# Designing a minibinder against a DUF4826 protein

The binder covers a mostly helical surface of a DUF4826 domain-containing protein from Pseudomonadota, where exposed aromatic and aliphatic side chains lie among charged and polar ones. All structures and outcomes here come from computation, and real binding may differ.

Target sequence: MTQPQAMSQEEMTQWVRAQFQRANKHLAENGVIFDSVVTEECRYLAPYVAVWKIKSLDNKFYWVISGDLPCDYMPYESENSARDALRRFSFKWQLKAQEIEESNNLDNTQKQFAEMLVTRAEGLYALYNQQDLWTEIKGGKA

Starting binder, 77 residues: MKILTEEEQKRLFKRFARLNPKDFIKNPYEFVKEVVDLLISLGIMKIDKENQELIEKVVEKYAKYLKENGLEYLLKK

The two are predicted to dock like this:
């Protein structure tokens, strides 16, 4: 019987490790050399998405996303959280989808990629909006 | 990512508002500010991050635009 909704603890651990290897590889391909993971700021929503906060060897911080979606990264901004990163990746991918959809070079492969970006961005935003996934929410000011 | 024309920016902001209408209605200024901050960080909007006065003017411009065009579009008669 297939049970795609539930993962054993071993499956979860293996999934997280695989997603780290993907995230680290993606950073390396983009010239960002891994130093350490800021584990307390990461968020794992298996089997769909992992959001990593990574410190590079040159002491810069990045958000990296991996999972059942393309890898991507962006610089850490002050006051960011993993929840904020999900929202920002969602917007980034919607922007990229619009650029693809409005390009003069739209072929079927590009169209399918844009559709996948939209679907995944909508999923990220849905996760962002699920308040109970983010047990502590502070507005940031009094 | 390339620098967007004003028309491309308008379509982008409408796209974001359409996908997230509850967030936009709840706090239009904050919603638009988050998008503007992202576009600046990606180099798409050429605004000095330290020029908060200009950033606030741009945010107000697009928040007003969306209130007048994005939300009413979603609520079509």
């Amino acid at each position: 019987m297939t049970q795609p909704q539930a993962m054993s603890q071993e499956e979860m651990t293996q999934w997280v490790r695989a997603q780290f290897q993907r995230a680290n590889k993606h950073l390396a391909e983009n010239g960002v050399i891994f130093d350490s993971v800021v584990t307390e700021e990461c968020r794992y929503l298996a089997p769909y998405v992992a959001v990593w906060k990574i410190k590079s060897l040159d002491n810069k911080f990045y958000w990296v996303i991996s999972g059942d979606l393309p890898c991507d990264y962006m610089p850490y901004e002050s006051e960011n959280s993993a929840r904020d990163a999900l929202r920002r990746f969602s917007f980034k991918w919607q922007l990229k989808a619009q650029e693809i959809e409005e390009s003069n070079n739209l072929d079927n492969t590009q169209k399918q990629f844009a559709e996948m970006l939209v679907t995944r961005a909508e999923g990220l935003y849905a996760l962002y909006n699920q308040q109970d996934l983010w047990t502590e929410i502070k507005g940031g000011k009094a | 990512m390339k620098i967007l024309t004003e028309e491309e920016q308008k379509r982008l902001f409408k796209r974001f508002a359409r996908l997230n209408p509850k967030d936009f209605i709840k706090n239009p200024y904050e919603f638009v500010k988050e998008v503007v901050d992202l576009l600046i960080s990606l180099g798409i909007m050429k605004i000095d991050k330290e020029n908060q006065e200009l950033i606030e003017k741009v945010v107000e411009k697009y928040a007003k635009y969306l209130k007048e065009n994005g939300l009413e579009y979603l609520l079509k008669k």

The binder initially meets target F91 and L95 mainly through its first and third helices. Every candidate is built on the running best, beginning with this design, and all substitutions are in the binder.

## Candidate 1: M1E + R11H

Problem: Is the M1E + R11H variant predicted to bind more strongly or more weakly than the running best?

Solution: More weakly, and it is set aside. M1 lies against target K92, L95 and K96, while R11 in helix 1 forms a salt bridge with target E102. The variant cannot be placed reliably, but trading away a greasy chain and a dependable positive charge may undermine both contacts.

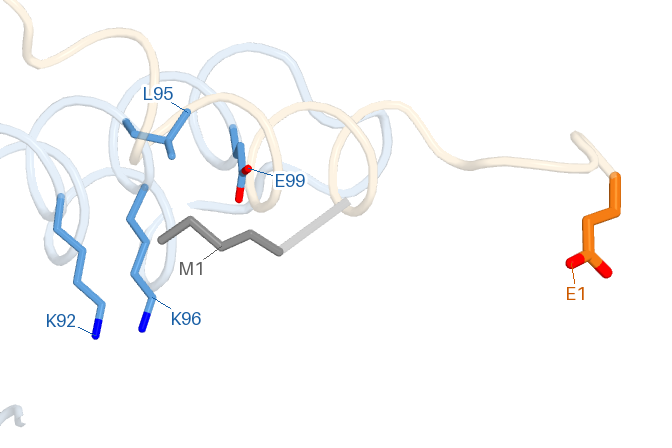
M1E overlaid on the earlier pose near target K92, L95, K96 and E99, with the old side chain gray, the new one orange and target residues blue. Here and below, any dashes link polar atoms that lie close in one sampled model; the text goes by what most predictions agree on, which may be fewer bonds.

## Candidate 2: M1F + R11Y + F31N + S41A

Problem: Could M1F + R11Y + F31N + S41A cost the binder some of its grip?

Solution: Yes, the predicted grip loosens, so the starting design stays. With no trustworthy binding arrangement, explanations are tentative. Tyrosine cannot reproduce R11's salt bridge, and F31N removes a helix 3 ring that touches target F91. M1F and S41A may also contribute.

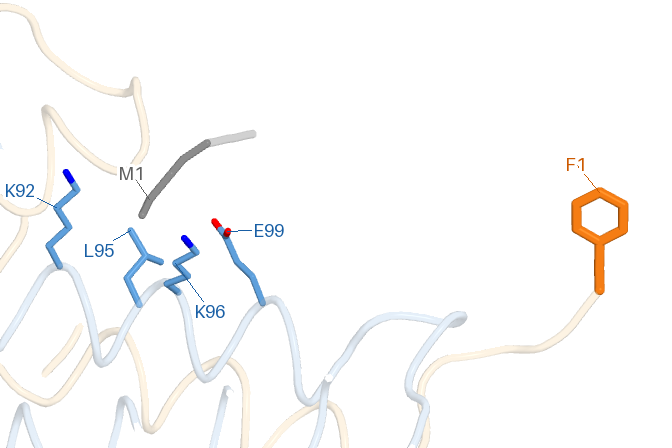
M1F overlaid on the earlier pose near target K92, L95, K96 and E99.

## Candidate 3: L12F + F16V + V36I + I44M

Problem: How does L12F + F16V + V36I + I44M compare with the running best?

Solution: It probably outperforms it in the model, and all four substitutions carry forward. In helix 1, L12 touches target L95 and Q98, whereas F12 spans F91, Q94 and L95, with a backbone hydrogen bond to Q98. One turn along, V16 keeps F16's contact with F91 but gives up Q94. M44 still meets L95, and position 36 stays out of the interface. Moving the ring may cover the hydrophobic patch better, though no substitution is tested alone.

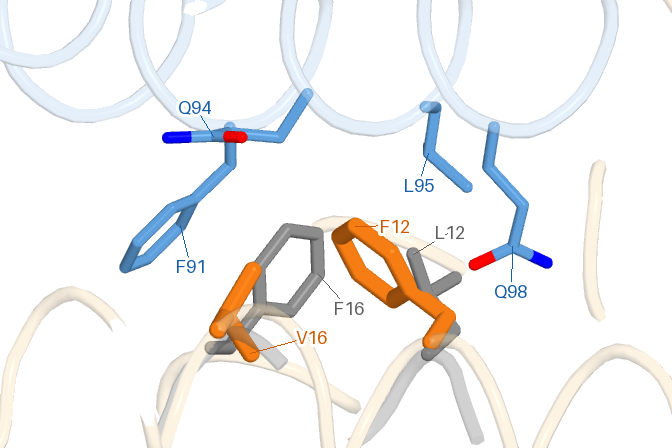
L12F and F16V beside target F91, Q94, L95 and Q98.

## Candidate 4: L4R + V35L + L38I + L42A

Problem: Does the L4R + V35L + L38I + L42A variant gain or lose affinity?

Solution: It loses much of its predicted affinity and is dropped. In the running best, L4 touches target L95, V35 meets F91, L38 meets R88 and F91, and L42 reaches M74. The variant's position is uncertain. Charging, reshaping and shrinking these hydrophobic side chains together plausibly spoils the fit.

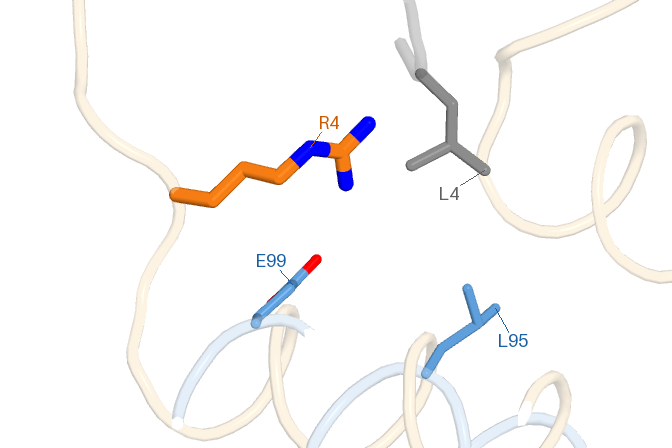
L4R overlaid on the earlier pose near target L95 and E99.

## Candidate 5: L19N

Problem: Is L19N a stronger or weaker binder than the running best?

Solution: Much stronger, by prediction, and it becomes the running best. L19 in helix 1 rests against target Q94, which N19 only grazes. Elsewhere, binder F12 adds contact with Q98, L38 reaches K92, and E30 forms a salt bridge with R87. A small amide may suit this polar spot better than leucine, letting the rest of the binder settle.

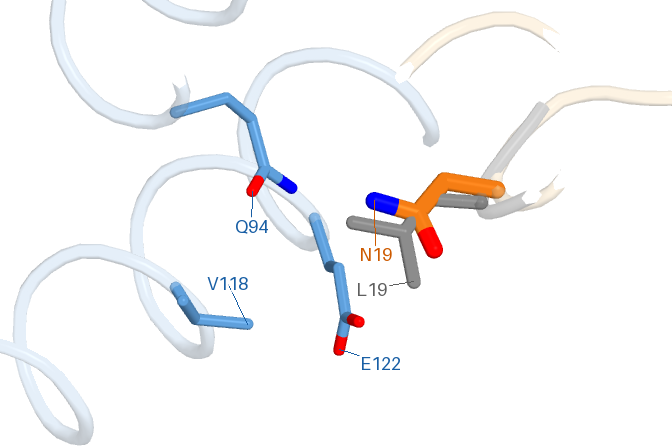
L19N beside target Q94, V118 and E122.

## Candidate 6: L38F

Problem: Could L38F weaken the binder's hold on the target?

Solution: Yes, the modelled hold loosens greatly, and leucine stays. Both side chains touch target R88, F91 and K92 from helix 3. However, binder R15 and D23 lose their hydrogen bonds to Q94 and Y125, and V16 leaves F91. N19 gains contacts with Q94 and E122, apparently without compensating. The bulkier ring may shift the whole binder.

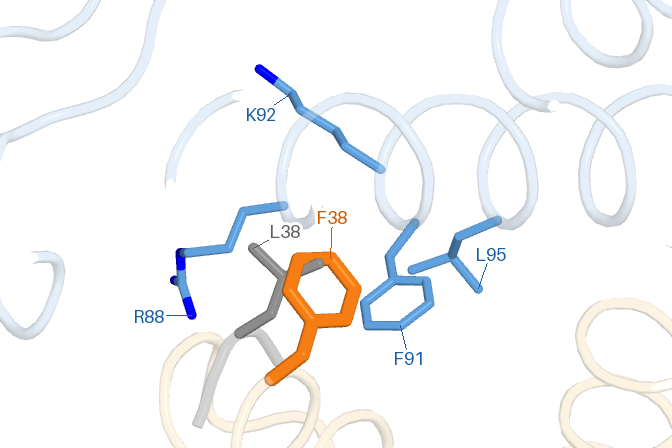
L38F beside target R88, F91, K92 and L95.

## Candidate 7: V16L + F31D + V35A + L38I

Problem: How does V16L + F31D + V35A + L38I measure up to the running best?

Solution: It is expected to fall far short and is discarded. All four original residues touch target F91, and no dependable complex emerges without them. Putting a carboxylate near that ring and trimming V35 could both hurt, but their effects cannot be separated from the other two substitutions.

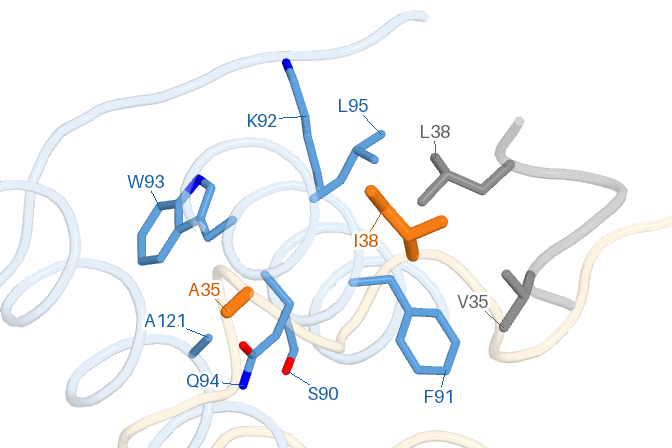
L38I and V35A overlaid on the earlier pose near target F91, K92, Q94 and L95.

## Candidate 8: E8D + R11K + D23N + S41T

Problem: Does affinity rise or fall with E8D + R11K + D23N + S41T?

Solution: Predicted affinity falls sharply, so none is kept. D8 loses the backbone hydrogen bond to target Q98, while K11 preserves the E102 salt bridge. In helix 2, N23 gives up D23's salt bridge with R87 and hydrogen bond to Y125, bonding to N129 instead. T41 adds E77 to its partners, but binder E34 loses its pairing with R88. Even conservative substitutions can apparently unsettle this polar network.

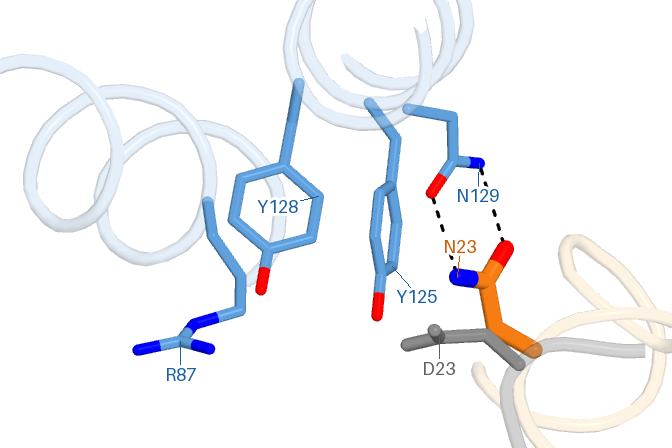
D23N beside target R87, Y125, Y128 and N129.

## Candidate 9: F12Y + R15F + E34Q + L38M

Problem: Does F12Y + R15F + E34Q + L38M make a stronger or weaker binder?

Solution: A far weaker one in the prediction, and it is not adopted. Y12 hydrogen-bonds to the backbone of target F91 but stops packing against that residue. F15 spreads to A97 and V118, sacrificing R15's Q94 hydrogen bond and E101 salt bridge. Q34 exchanges the R88 salt bridge for hydrogen bonds to R87, Y125 and Y128, and M38 keeps leucine's partners. The new contacts may not repay the lost charge pairs.

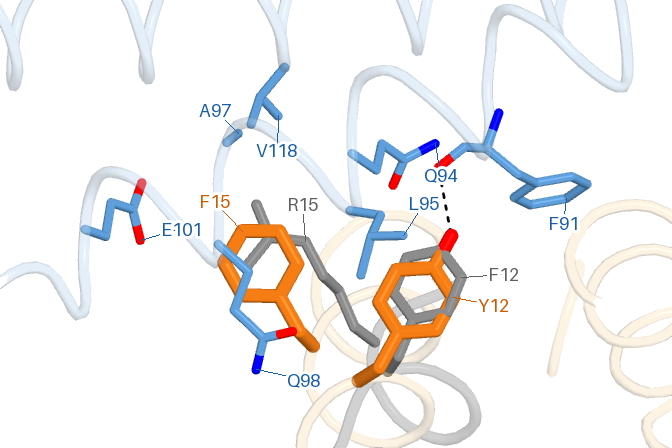
R15F and F12Y beside target F91, Q94, L95, A97, Q98, E101 and V118.

## Candidate 10: L42M + K49R

Problem: Might L42M + K49R loosen the binder's grip?

Solution: Yes, the computed grip loosens a great deal, and the running best stands. M42 touches target K92 just as L42 does, while loop residue 49 loses a faint contact with E77. Salt bridges to R87 and R88 switch binder partners, and N19 replaces R15 in hydrogen-bonding to Q94. These shifts do not clearly explain so large a loss.

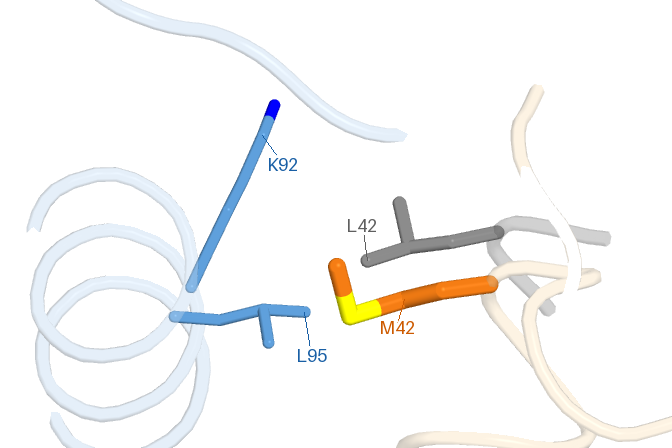
L42M beside target K92 and L95.

## Candidate 11: D23Y + E34Q + D37I + L42M

Problem: How does D23Y + E34Q + D37I + L42M fare against the running best?

Solution: It probably underperforms by a wide margin in the model and is left behind. D23 and E34 pair with target R87 and R88, and D37 lies near R88. The variant has no reliable placement, but removing these acids beside two arginines is a plausible cause. L42M could contribute too.

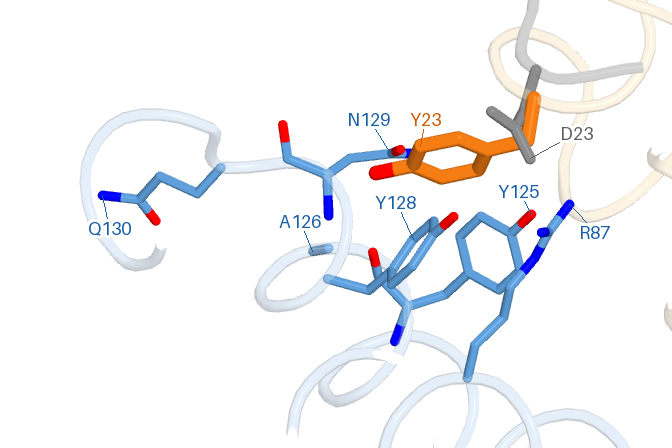
D23Y overlaid on the earlier pose near target R87, Y125, Y128 and N129.

## Candidate 12: M44R + E60K

Problem: Does the M44R + E60K variant gain or lose affinity?

Solution: It gains predicted affinity and becomes the running best. Loop residue 44 trades contact with target L95 for a salt bridge with E99, while binder L4 now covers L95. Position 60, in helix 4, has no lasting target contact before or after. The new charge pair is the likelier explanation, although E60K may help indirectly.

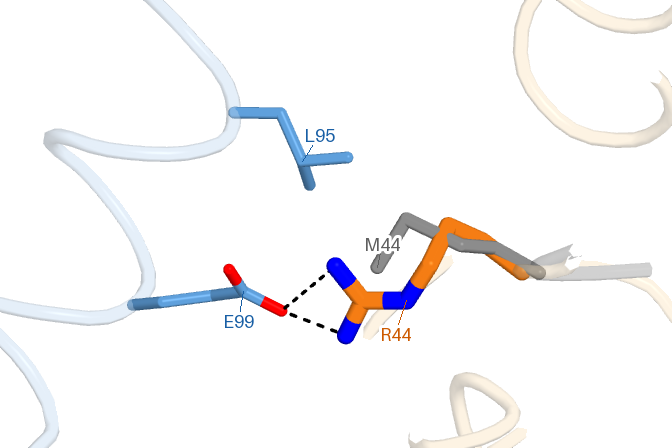
M44R beside target L95 and E99.

## Candidate 13: E8Q

Problem: Is E8Q stronger or weaker than the running best?

Solution: Neither, as it is predicted to be about on par, and E8 stays. Q8 keeps the backbone hydrogen bond to target Q98 and removes a negative charge near E102. That repulsion seems to cost little, perhaps because binder R11 already pairs with E102.

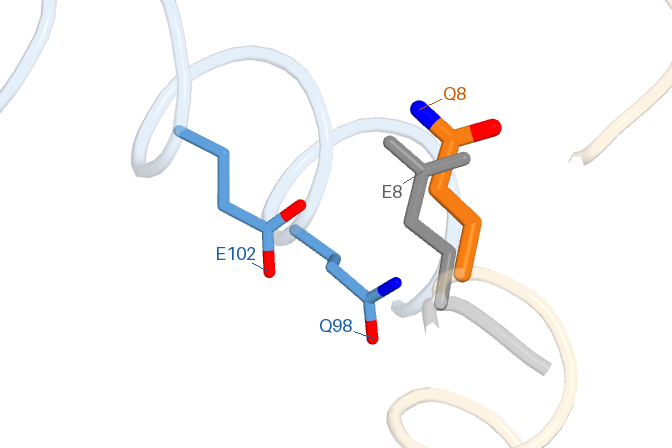
E8Q beside target Q98 and E102.

## Candidate 14: R15L + F31L

Problem: Could R15L + F31L cost the binder some grip?

Solution: Yes, the expected grip is far looser, so neither is kept. L15 only brushes target Q94 and Q98, losing R15's hydrogen bond and E101 salt bridge. L31 still touches F91, but binder F12 no longer does. As in candidate 9, a hydrophobic residue at position 15 accompanies a large loss, which suggests, without proving, that arginine matters.

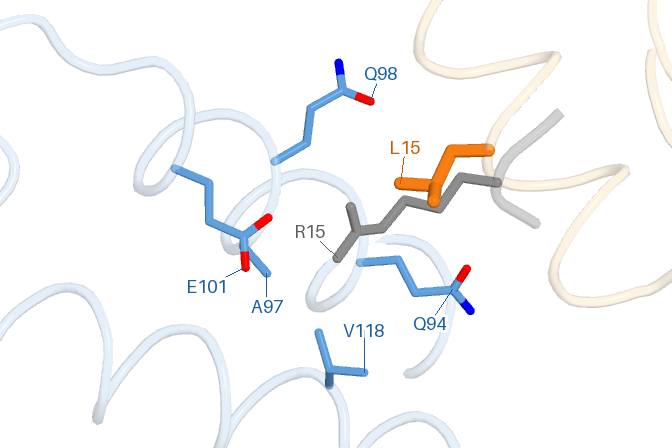
R15L beside target Q94, A97, Q98, E101 and V118.

## Candidate 15: V16D + R44Y

Problem: How does V16D + R44Y compare with the running best?

Solution: It probably does much worse, according to the prediction, and is dropped. V16 touches target F91, and R44 pairs with E99. No convincing complex forms in the model. Aspartate would bring charge to a hydrophobic contact and tyrosine cannot supply the salt bridge, so either could be responsible.

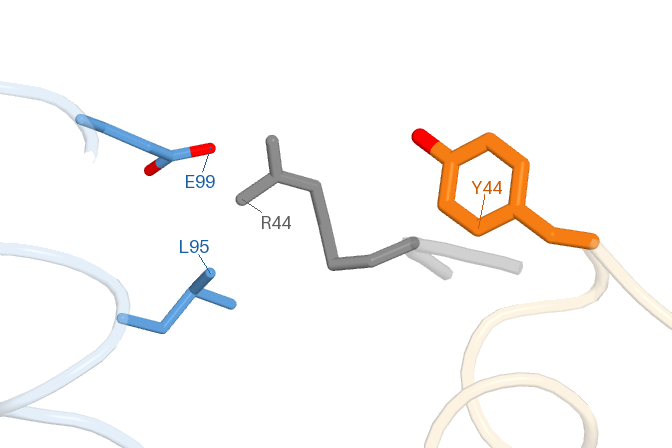
R44Y overlaid on the earlier pose near target L95 and E99.

## Candidate 16: E8V

Problem: Is affinity gained or lost with E8V?

Solution: Neither, since predicted affinity is about unchanged, and the running best stays. V8 makes only glancing contact with target Q98, and the backbone hydrogen bonds to Q98 from binder positions 8 and 12 disappear. Together with E8Q, this suggests that neither those bonds nor the charge at position 8 is decisive.

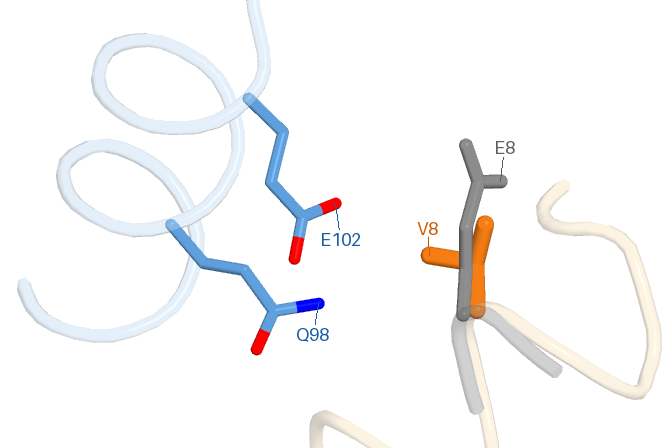
E8V beside target Q98 and E102.

## What this target wants from a binder

The overall best is candidate 12, which carries L12F, F16V, L19N, V36I, I44R and E60K relative to the start. It has a confidently modelled interface and is predicted to bind far better than the starting design.

Final sequence: MKILTEEEQKRFFKRVARNNPKDFIKNPYEFVKEVIDLLISLGRMKIDKENQELIEKVVKKYAKYLKENGLEYLLKK

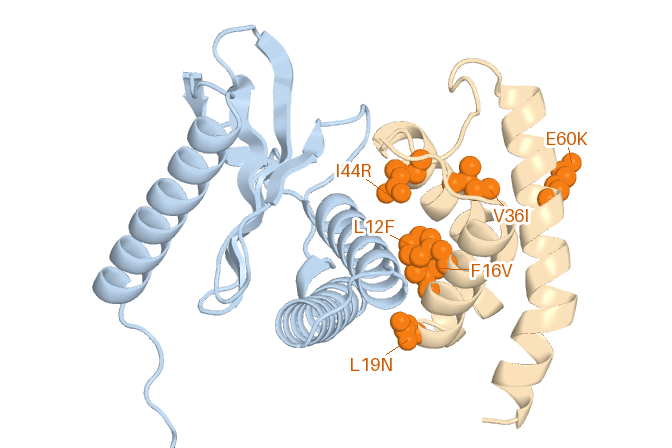
The final complex, with the target pale blue, the binder pale orange and side chains that differ from the start shown as orange spheres.

The predictions favor a closely fitted hydrophobic center over target F91, K92 and L95, supplied by binder L4, F12, V16, F31, V35, L38 and L42. Around it they favor complementary polar groups: arginines at binder positions 11, 15 and 44 facing target E102, E101 and E99, and acids at 23 and 34 near Y125, R87 and R88. Most of these preferences are inferred from combined substitutions.

Single substitutions give the firmest guidance: asparagine over leucine at 19, leucine over phenylalanine at 38, and little preference among glutamate, glutamine and valine at 8. The predictions argue against putting acids beside target F91, enlarging position 38 to a ring, or giving up the surrounding salt bridges for extra hydrophobic contact.